# Mutants of a minibinder against an Actinomycetes bacterium glyoxalase

The target is a glyoxalase from Actinomycetes bacterium.

Target sequence: MRLHHVNIAVHPDLLEAEMGFLAGCLGLSRLDPGPELAERARWYEFPDGSQVHLSRTTDPISTRPGHIALDVGDALDEIDQRLVAAGLSPQRQQGREPAVSLVSDPAGHLWELRAPD

Starting binder sequence: QSQEEKYYIIKSILYKFAVKNPKDAILAAQVRTKLLVEGVSDEFFEKVKEIAEKNPEKLKEYLEKFLQ

This is the structural model for those sequences.
């Protein structure tokens, strides 16, 4: 059993900013959903083939916490630098092993970015 | 009100701010991350609620000062 994808709900007016977070900061590749879905689907792929799908909602984002944790291999410092360059404020957790950064994305979701165990 | 309830109320205010001002979604994200790590003080909580209700056009300036 392995993760196929996660779906992340995003307000339509925040969609472009969230796409920039996934592609520009996290470095995910945009996946081609095929011609029937190309207008609506916004799919991104991790190096292992699992995916993030962006869905649209005008509903308020649920206030209960949940987050996605990514093992980013050796890339944590590089990703933190891209996040800072994008104006985000990743919070590197002091004294933690393995290294961890926490960051909220433009859509209001929380991410944990971590080095390997 | 608990720290968790204060955070979710502020998160809701920041979400609405970002939707209304999409170019400031990054600012809202910065504030959310800072509050998650540092917690929500009573002073910040009451001030943001007041500004959001009475003078929402000044929210951006207040949040920018908070991050400094």
């Amino acid at each position: 059993m392995r993760l196929h994808h996660v779906n992340i709900a995003v307000h339509p007016d925040l969609l472009e900013a969230e796409m920039g977070f996934l592609a520009g900061c996290l470095g995910l590749s945009r996946l081609d959903p095929g011609p029937e879905l190309a207008e609506r689907a916004r799919w991104y792929e991790f190096p292992d083939g699992s995916q993030v799908h962006l869905s649209r909602t005008t509903d308020p984002i649920s206030t209960r916490p949940g987050h996605i944790a990514l093992d980013v291999g050796d890339a944590l410092d590089e990703i933190d630098q891209r996040l800072v360059a994008a104006g985000l404020s990743p919070q590197r957790q002091q004294g933690r092993e393995p290294a961890v950064s926490l960051v909220s994305d433009p859509a209001g979701h929380l991410w944990e970015l971590r080095a390997p165990d | 009100q608990s720290q968790e309830e204060k955070y979710y109320i502020i998160k809701s205010i920041l979400y609405k701010f970002a939707v209304k001002n999409p170019k400031d979604a990054i600012l809202a994200a910065q504030v959310r991350t800072k509050l998650l790590v540092e917690g929500v003080s009573d002073e910040f909580f009451e001030k943001v609620k007041e500004i959001a209700e009475k003078n929402p056009e000044k929210l951006k300036e207040y949040l920018e000062k908070f991050l400094q």

All structures and binding effects described here are computed, not measured.

## Helix 2 and the target strand around Ser104

The first mutant, Thr33→Phe, replaces a binder threonine that rests against target Gln91 and hydrogen-bonds to the Ser104 backbone. It is expected to be a weaker binder than the starting design, which remains the incumbent. No reliable complex emerges, but phenylalanine lacks the hydroxyl and may be too large to sit against this strand.

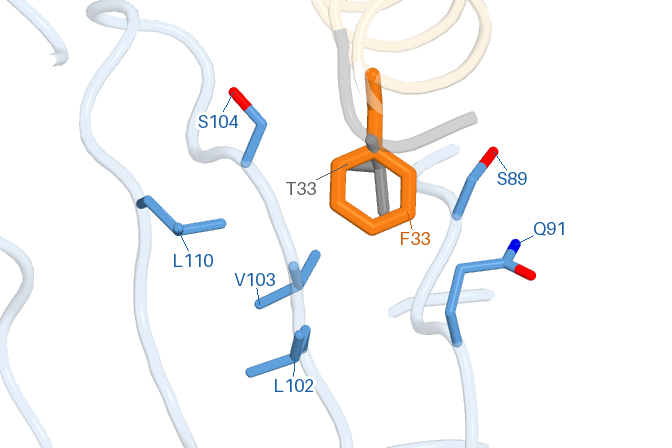
Thr33→Phe near target Gln91, Val103 and Ser104, with the old side chain in gray, the new one in orange and target residues in blue. In every panel, a dashed line is a polar contact in that particular model; a bond that most other predictions lack is treated as absent in the text.

Ala29→Asn/Arg32→Ala alters an alanine touching target Ser104 and an arginine that hydrogen-bonds to Ser104 and the Asp105 backbone. The predicted effect is strongly negative. The mutant's placement is uncertain, and crowding at position 29, loss of the arginine's contacts, or both could be responsible.

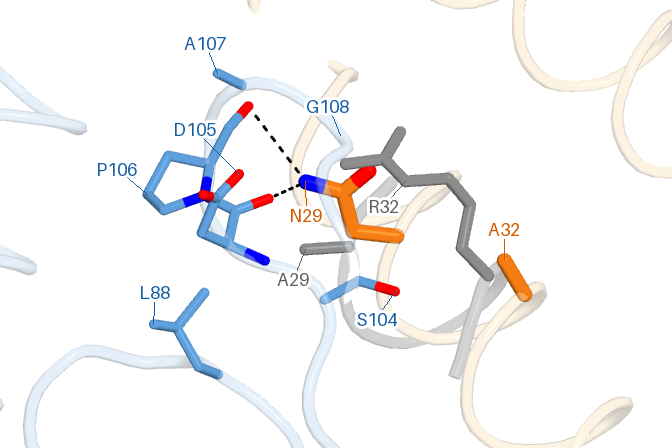
Ala29→Asn/Arg32→Ala beside target Ser104, Asp105 and Pro106.

## Helix 1, the target's Ile61 loop and flanking sites

In Tyr15→Arg/Val19→Lys, the original tyrosine lies against target Pro60 and Ile61, and the valine against His11. This mutant ranks far worse and cannot be placed reliably. Two flexible, charged side chains may together be a poor substitute for the largely nonpolar contacts with these loops.

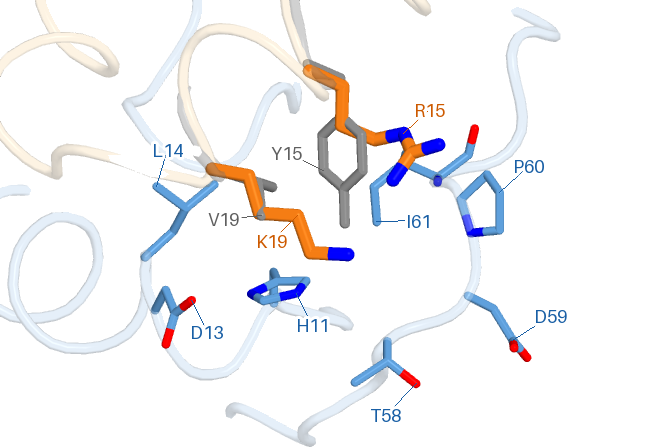
Tyr15→Arg/Val19→Lys laid onto the incumbent's pose, near target His11, Pro60 and Ile61.

Ser12→Gln/Leu36→Ala changes a helix 1 serine with no consistent target partner and a helix 2 leucine that touches target Leu110. The mutant is predicted to bind more tightly and becomes the incumbent. Gln12 hydrogen-bonds to the backbone of target Ile61, while Ala36 still meets Leu110. Binder Thr33 gains target Val103, although contacts with target Pro65, Gly87 and Pro106 are reduced. Glutamine's longer reach may explain the gain, but neither mutation is tested alone.

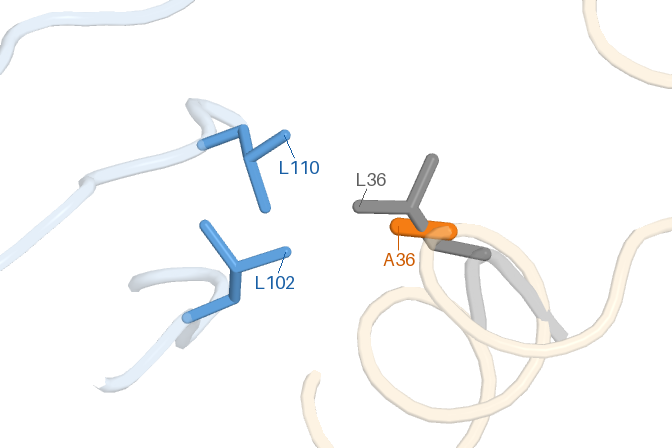
Leu36→Ala near target Leu102 and Leu110.

Lys6→Met replaces a helix 1 residue that makes no lasting contact with the target. The predicted effect is neutral, and the incumbent stays. Methionine finds no partner either, consistent with a position outside the interface.

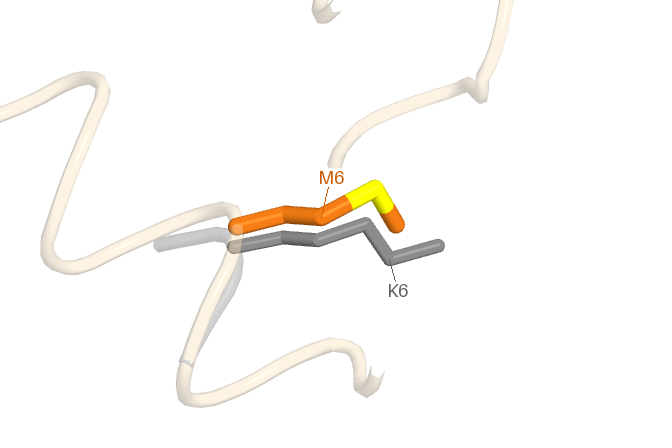
Lys6→Met, with no target residue near enough to draw.

Tyr8→Phe/Ile26→Val/Val37→Leu affects a tyrosine that grazes target Thr63, an isoleucine against Gly87 and Leu88, and a valine against Gln91. A much weaker binder is expected. Each mutation is chemically conservative, and without a dependable model of the complex the loss cannot be assigned to any one.

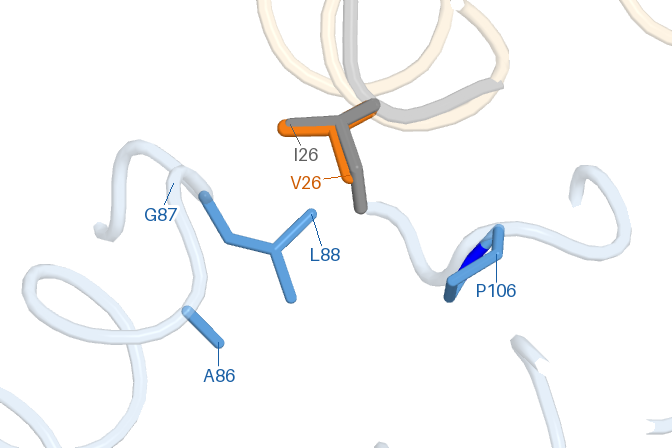
Ile26→Val near target Gly87, Leu88 and Pro106.

Tyr15→His replaces a ring that, in the incumbent, contacts target His11, Pro60 and Ile61 and hydrogen-bonds to the Asp59 backbone. The mutant ranks better and is carried forward. His15 keeps only the Ile61 contact, and binder Gln12 now also leans on that residue. A smaller ring may let the helix settle against the loop, though the contacts alone do not explain the gain.

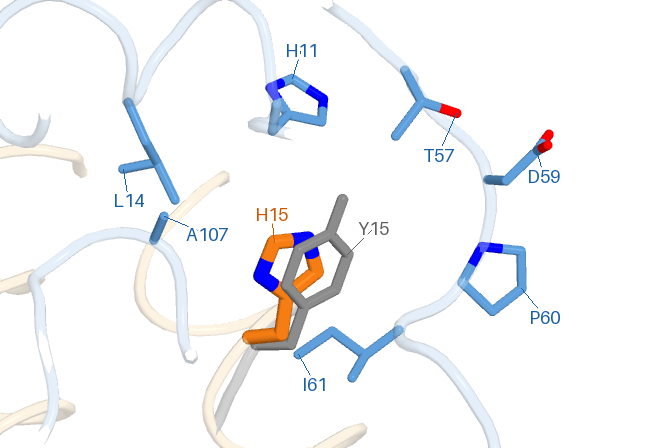
Tyr15→His among target His11, Asp59, Pro60 and Ile61.

## Helix 2 and the target loops at Ser89 and Gly108

Gln30→Arg/Arg32→Leu exchanges a glutamine hydrogen-bonded to target Ser89 and the Gly87 backbone, and an arginine that touches Gly108 and bonds to Ser104 and the Asp105 backbone. The predicted effect is positive, and both mutations are kept. Arg30 preserves the Ser89 bond and lies along target Leu88, Leu32 retains Gly108, and binder Ala25 gains target Pro106. The hydrogen bonds from position 32 thus appear dispensable, at least in this combination.

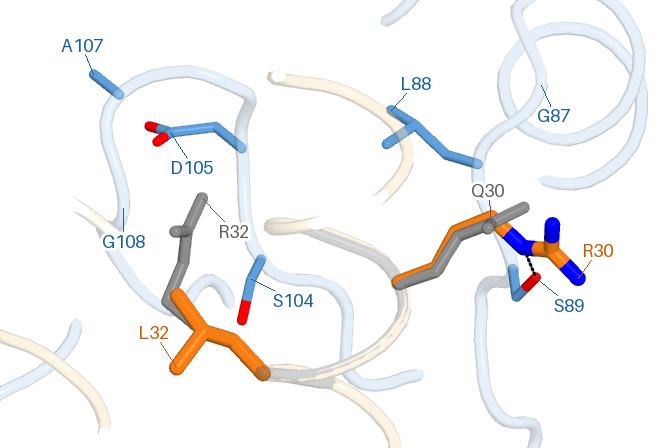
Gln30→Arg/Arg32→Leu near target Leu88, Ser89, Ser104 and Gly108.

Ile10→Val/Ala28→Ile/Leu32→Trp changes the leucine beside target Gly108, along with two residues lacking regular target partners. Expected to be a stronger binder, this mutant becomes the incumbent. Trp32 covers target Ala107 and Gly108, while Val10 and Ile28 remain unengaged. Binder Ile26 replaces Ala25 against target Pro106, and binder Ala29 loosens from target Ser104. The broad indole ring plausibly suits this loop of small residues, although the other mutations could contribute through the binder's fold.

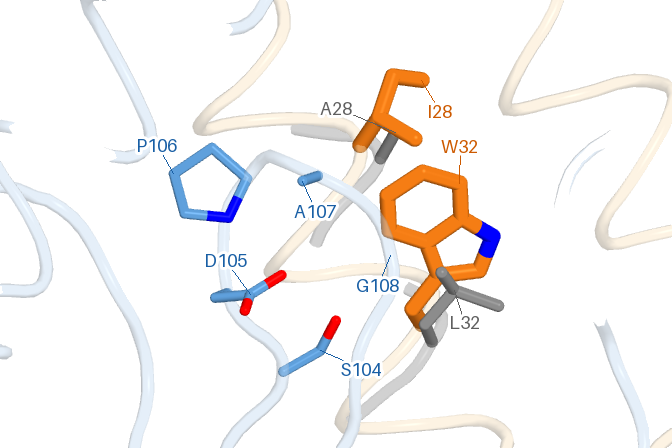
Ala28→Ile/Leu32→Trp with target Pro106, Ala107 and Gly108.

Arg30→Glu reverses the charge of a residue that lies against target Gly87 and Leu88 and hydrogen-bonds to Ser89. The mutant is predicted to bind more weakly. Glu30 holds Ser89 but loses Gly87 and Leu88, and binder Ile26 leaves target Pro106. Arginine's length or charge therefore seems to offer something beyond the hydrogen bond.

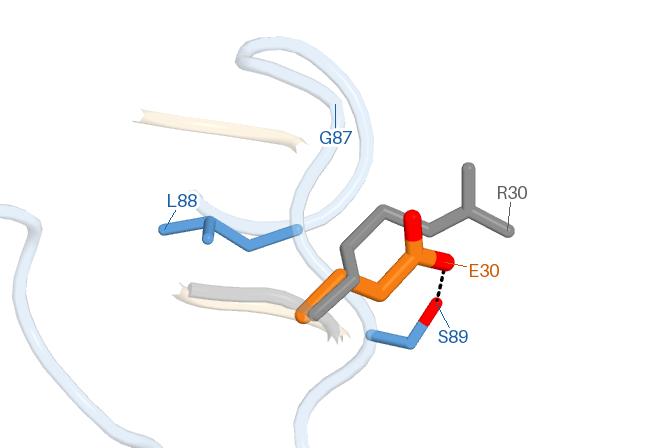
Arg30→Glu beside target Gly87, Leu88 and Ser89.

## Both helices and the region around target Leu14 and Pro106

Gln12→Asn/Ala18→Arg alters the glutamine that bonds to the target's Ile61 backbone and touches Thr63, plus an alanine against Leu14. It ranks far worse. Asn12 keeps the bond, and Arg18 adds bonds to the backbone of target Pro106 and Ala107. However, binder Tyr8, Val19 and Ile26 lose target Thr63, Leu14 and Pro106, respectively. New hydrogen bonds apparently do not compensate for disturbed packing elsewhere.

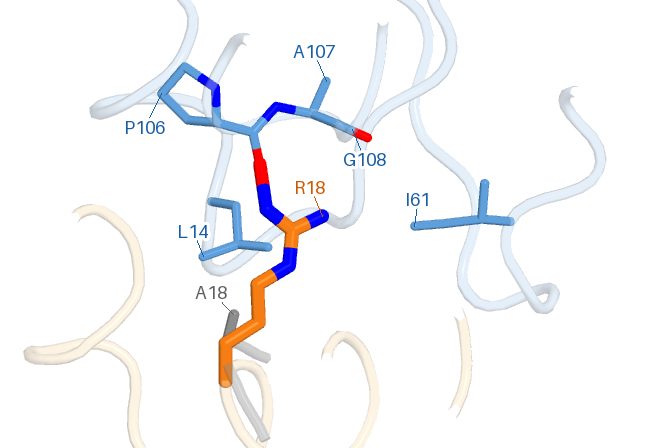
Ala18→Arg near target Leu14, Pro106 and Ala107.

Ala18→Met/Arg30→Tyr/Thr33→Ser replaces the alanine at target Leu14, the arginine along Gly87 to Ser89, and the threonine that meets Gln91, Val103 and the Ser104 backbone. Predicted binding is much weaker, and no credible arrangement is found. Extra bulk at 18, a rigid ring at 30 or the missing methyl at 33 could each contribute.

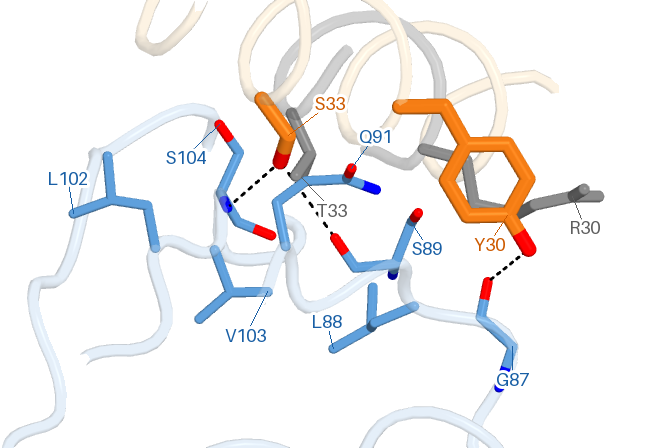
Arg30→Tyr/Thr33→Ser near target Ser89, Gln91 and Ser104.

In Tyr8→Gln/Trp32→Phe, the outgoing tyrosine touches target Thr63 and the tryptophan covers Ala107 and Gly108. The predicted effect is large and negative. Gln8 still reaches Thr63, but Phe32 retains only Gly108, and binder Ile26 loses target Pro106. Reduced aromatic surface at either position is a plausible cause.

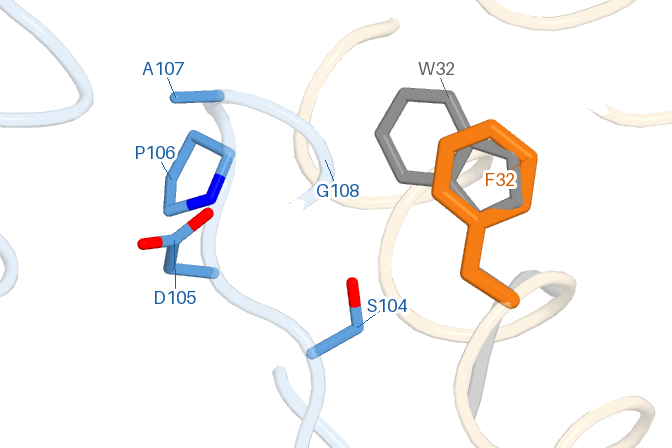
Trp32→Phe beside target Ala107 and Gly108.

Pro22→Gly/Val37→Ser changes a loop proline that skims target Asp13 and Leu14, and a valine against Gln91 and Leu102. The mutant ranks worse. Gly22 has no regular partner, Ser37 keeps only Gln91, and binder Lys11 and Ala18 lose target Ile61 and Leu14, respectively. A more flexible loop and less nonpolar contact may both matter.

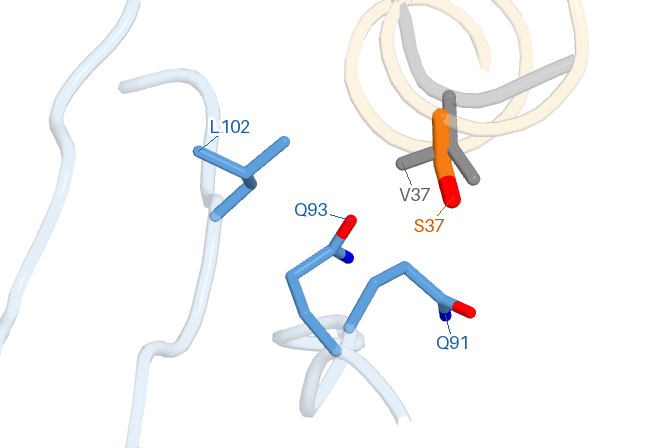
Val37→Ser near target Gln91, Gln93 and Leu102.

Asp24→Tyr/Phe66→Tyr involves a loop residue and a helix 4 residue, neither consistently touching the target. Predicted binding is essentially unchanged, and the mutations are not kept. Neither tyrosine engages the target. Binder Ile26 loses target Pro106 here too, so that contact alone is probably not decisive.

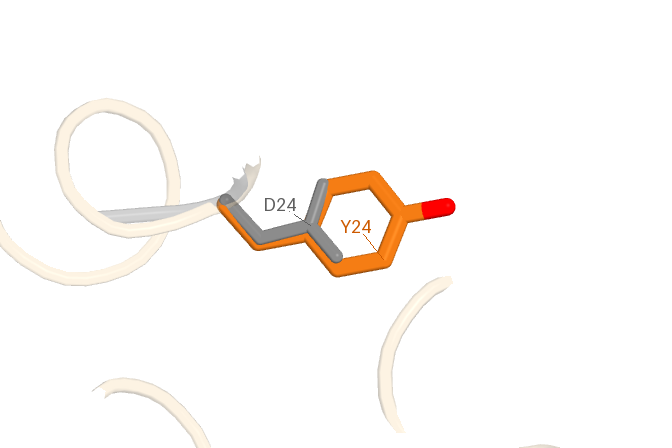
Asp24→Tyr, with no target residue within drawing distance.

Ala18→Pro/Ala25→Gln replaces one alanine resting on target Leu14 and another lightly contacting Leu14, Ala17 and Pro106. This is expected to be a far weaker binder. Its position is unresolved, but proline could distort helix 1, and glutamine may not fit at 25.

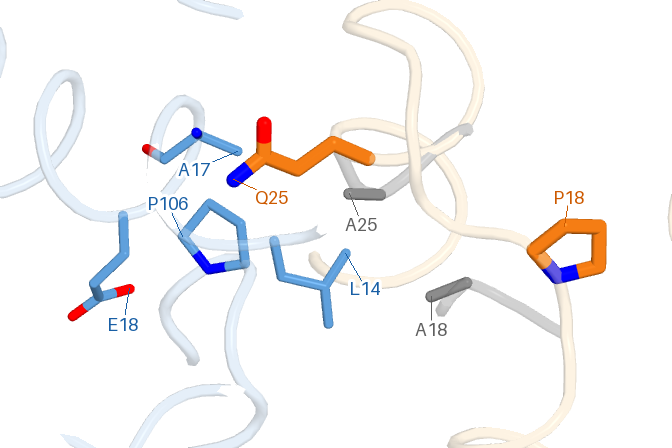
Ala18→Pro/Ala25→Gln laid onto the incumbent's pose, near target Leu14, Ala17 and Pro106.

Lys11→Ile/Val19→Lys changes a lysine that touches target Ile61 and Gly108 and bonds to the Gly108 backbone, and a valine against His11 and Leu14. The mutant ranks much worse. Ile11 only brushes target Ile61 and Thr63, while Lys19 keeps His11 and trades Leu14 for a bond to the Thr58 backbone. Losing the lysine's bridge between two target loops may be costly, though Lys19 also appears in an earlier poorly ranked mutant.

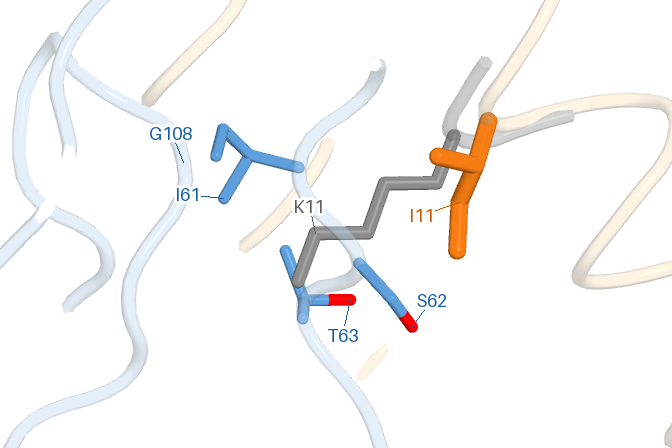
Lys11→Ile near target Ile61, Thr63 and Gly108.

Ala29→Arg enlarges a residue in light contact with target Leu88, Ser104, Asp105 and Pro106. It is predicted to bind far more weakly, and no trustworthy complex results. The site probably has room for little more than a methyl group, which also fits the earlier mutant containing Asn29.

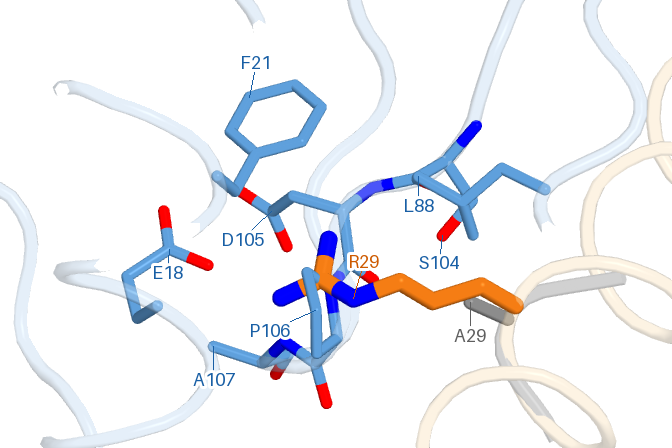
Ala29→Arg laid onto the incumbent's pose, among target Phe21, Leu88, Ser104 and Pro106.

Lys11→Asn/Arg30→Glu replaces the lysine spanning target Ile61 and Gly108 and the arginine along Gly87 to Ser89. The predicted effect is negative. Asn11 bonds to the Ile61 backbone and misses Gly108, while binder Gln12 loses its own bond to Ile61. Glu30 keeps contact with its target loop. Because Arg30→Glu alone also ranks worse, the asparagine's contribution is unclear.

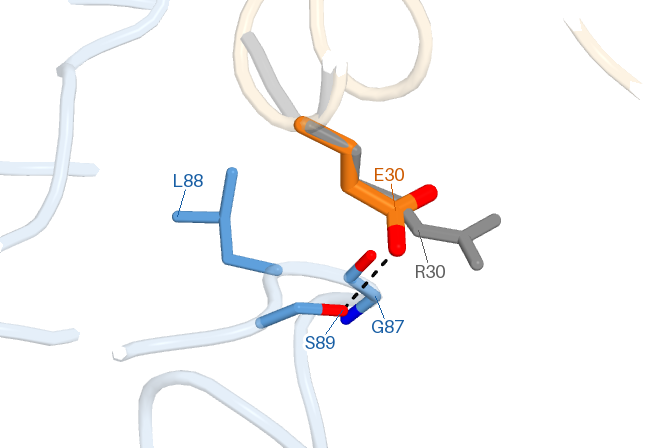
Arg30→Glu with target Gly87, Leu88 and Ser89.

## The complete interface

The best design overall carries Ile10→Val/Ser12→Gln/Tyr15→His/Ala28→Ile/Gln30→Arg/Arg32→Trp/Leu36→Ala and is predicted to bind far more tightly than the start, with a confidently modelled interface.

Final binder sequence: QSQEEKYYIVKQILHKFAVKNPKDAILIARVWTKLAVEGVSDEFFEKVKEIAEKNPEKLKEYLEKFLQ

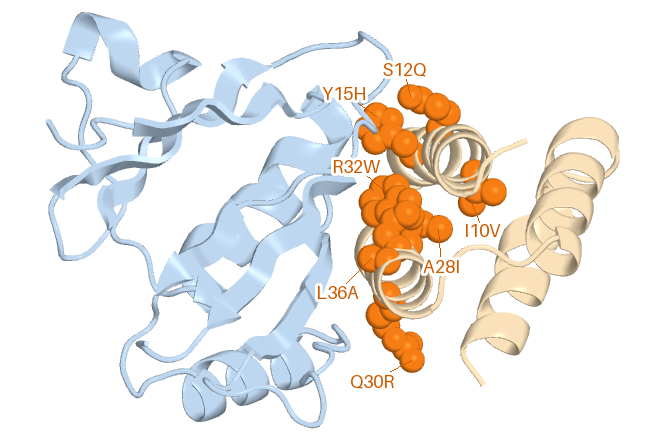
The final complex, with the target in pale blue, the binder in pale orange and side chains that differ from the start as orange spheres.

The predictions favor two helices that combine close packing with hydrogen bonds to exposed target backbone. On helix 1, these bonds come from long polar side chains, Lys11 to target Gly108 and Gln12 to target Ile61. Histidine is preferred to tyrosine at 15, and compact, nonpolar Ala18 and Val19 cover target Leu14.

On helix 2, the favored arrangement places Ile26 and Arg30 along target Gly87 to Ser89, and a broad aromatic ring at 32 over target Ala107 and Gly108. Thr33 bonds to the target's Ser104 backbone, while small nonpolar residues at 36 and 37 meet target Leu110 and Leu102.

Single mutations argue against arginine at 29, glutamate at 30 and phenylalanine at 33. With less certainty, combined mutations disfavor bulk or proline at 18, lysine at 19, removing Lys11 and shrinking Trp32. The substitutions tried away from the interface, at 6, 24 and 66, bring no predicted benefit.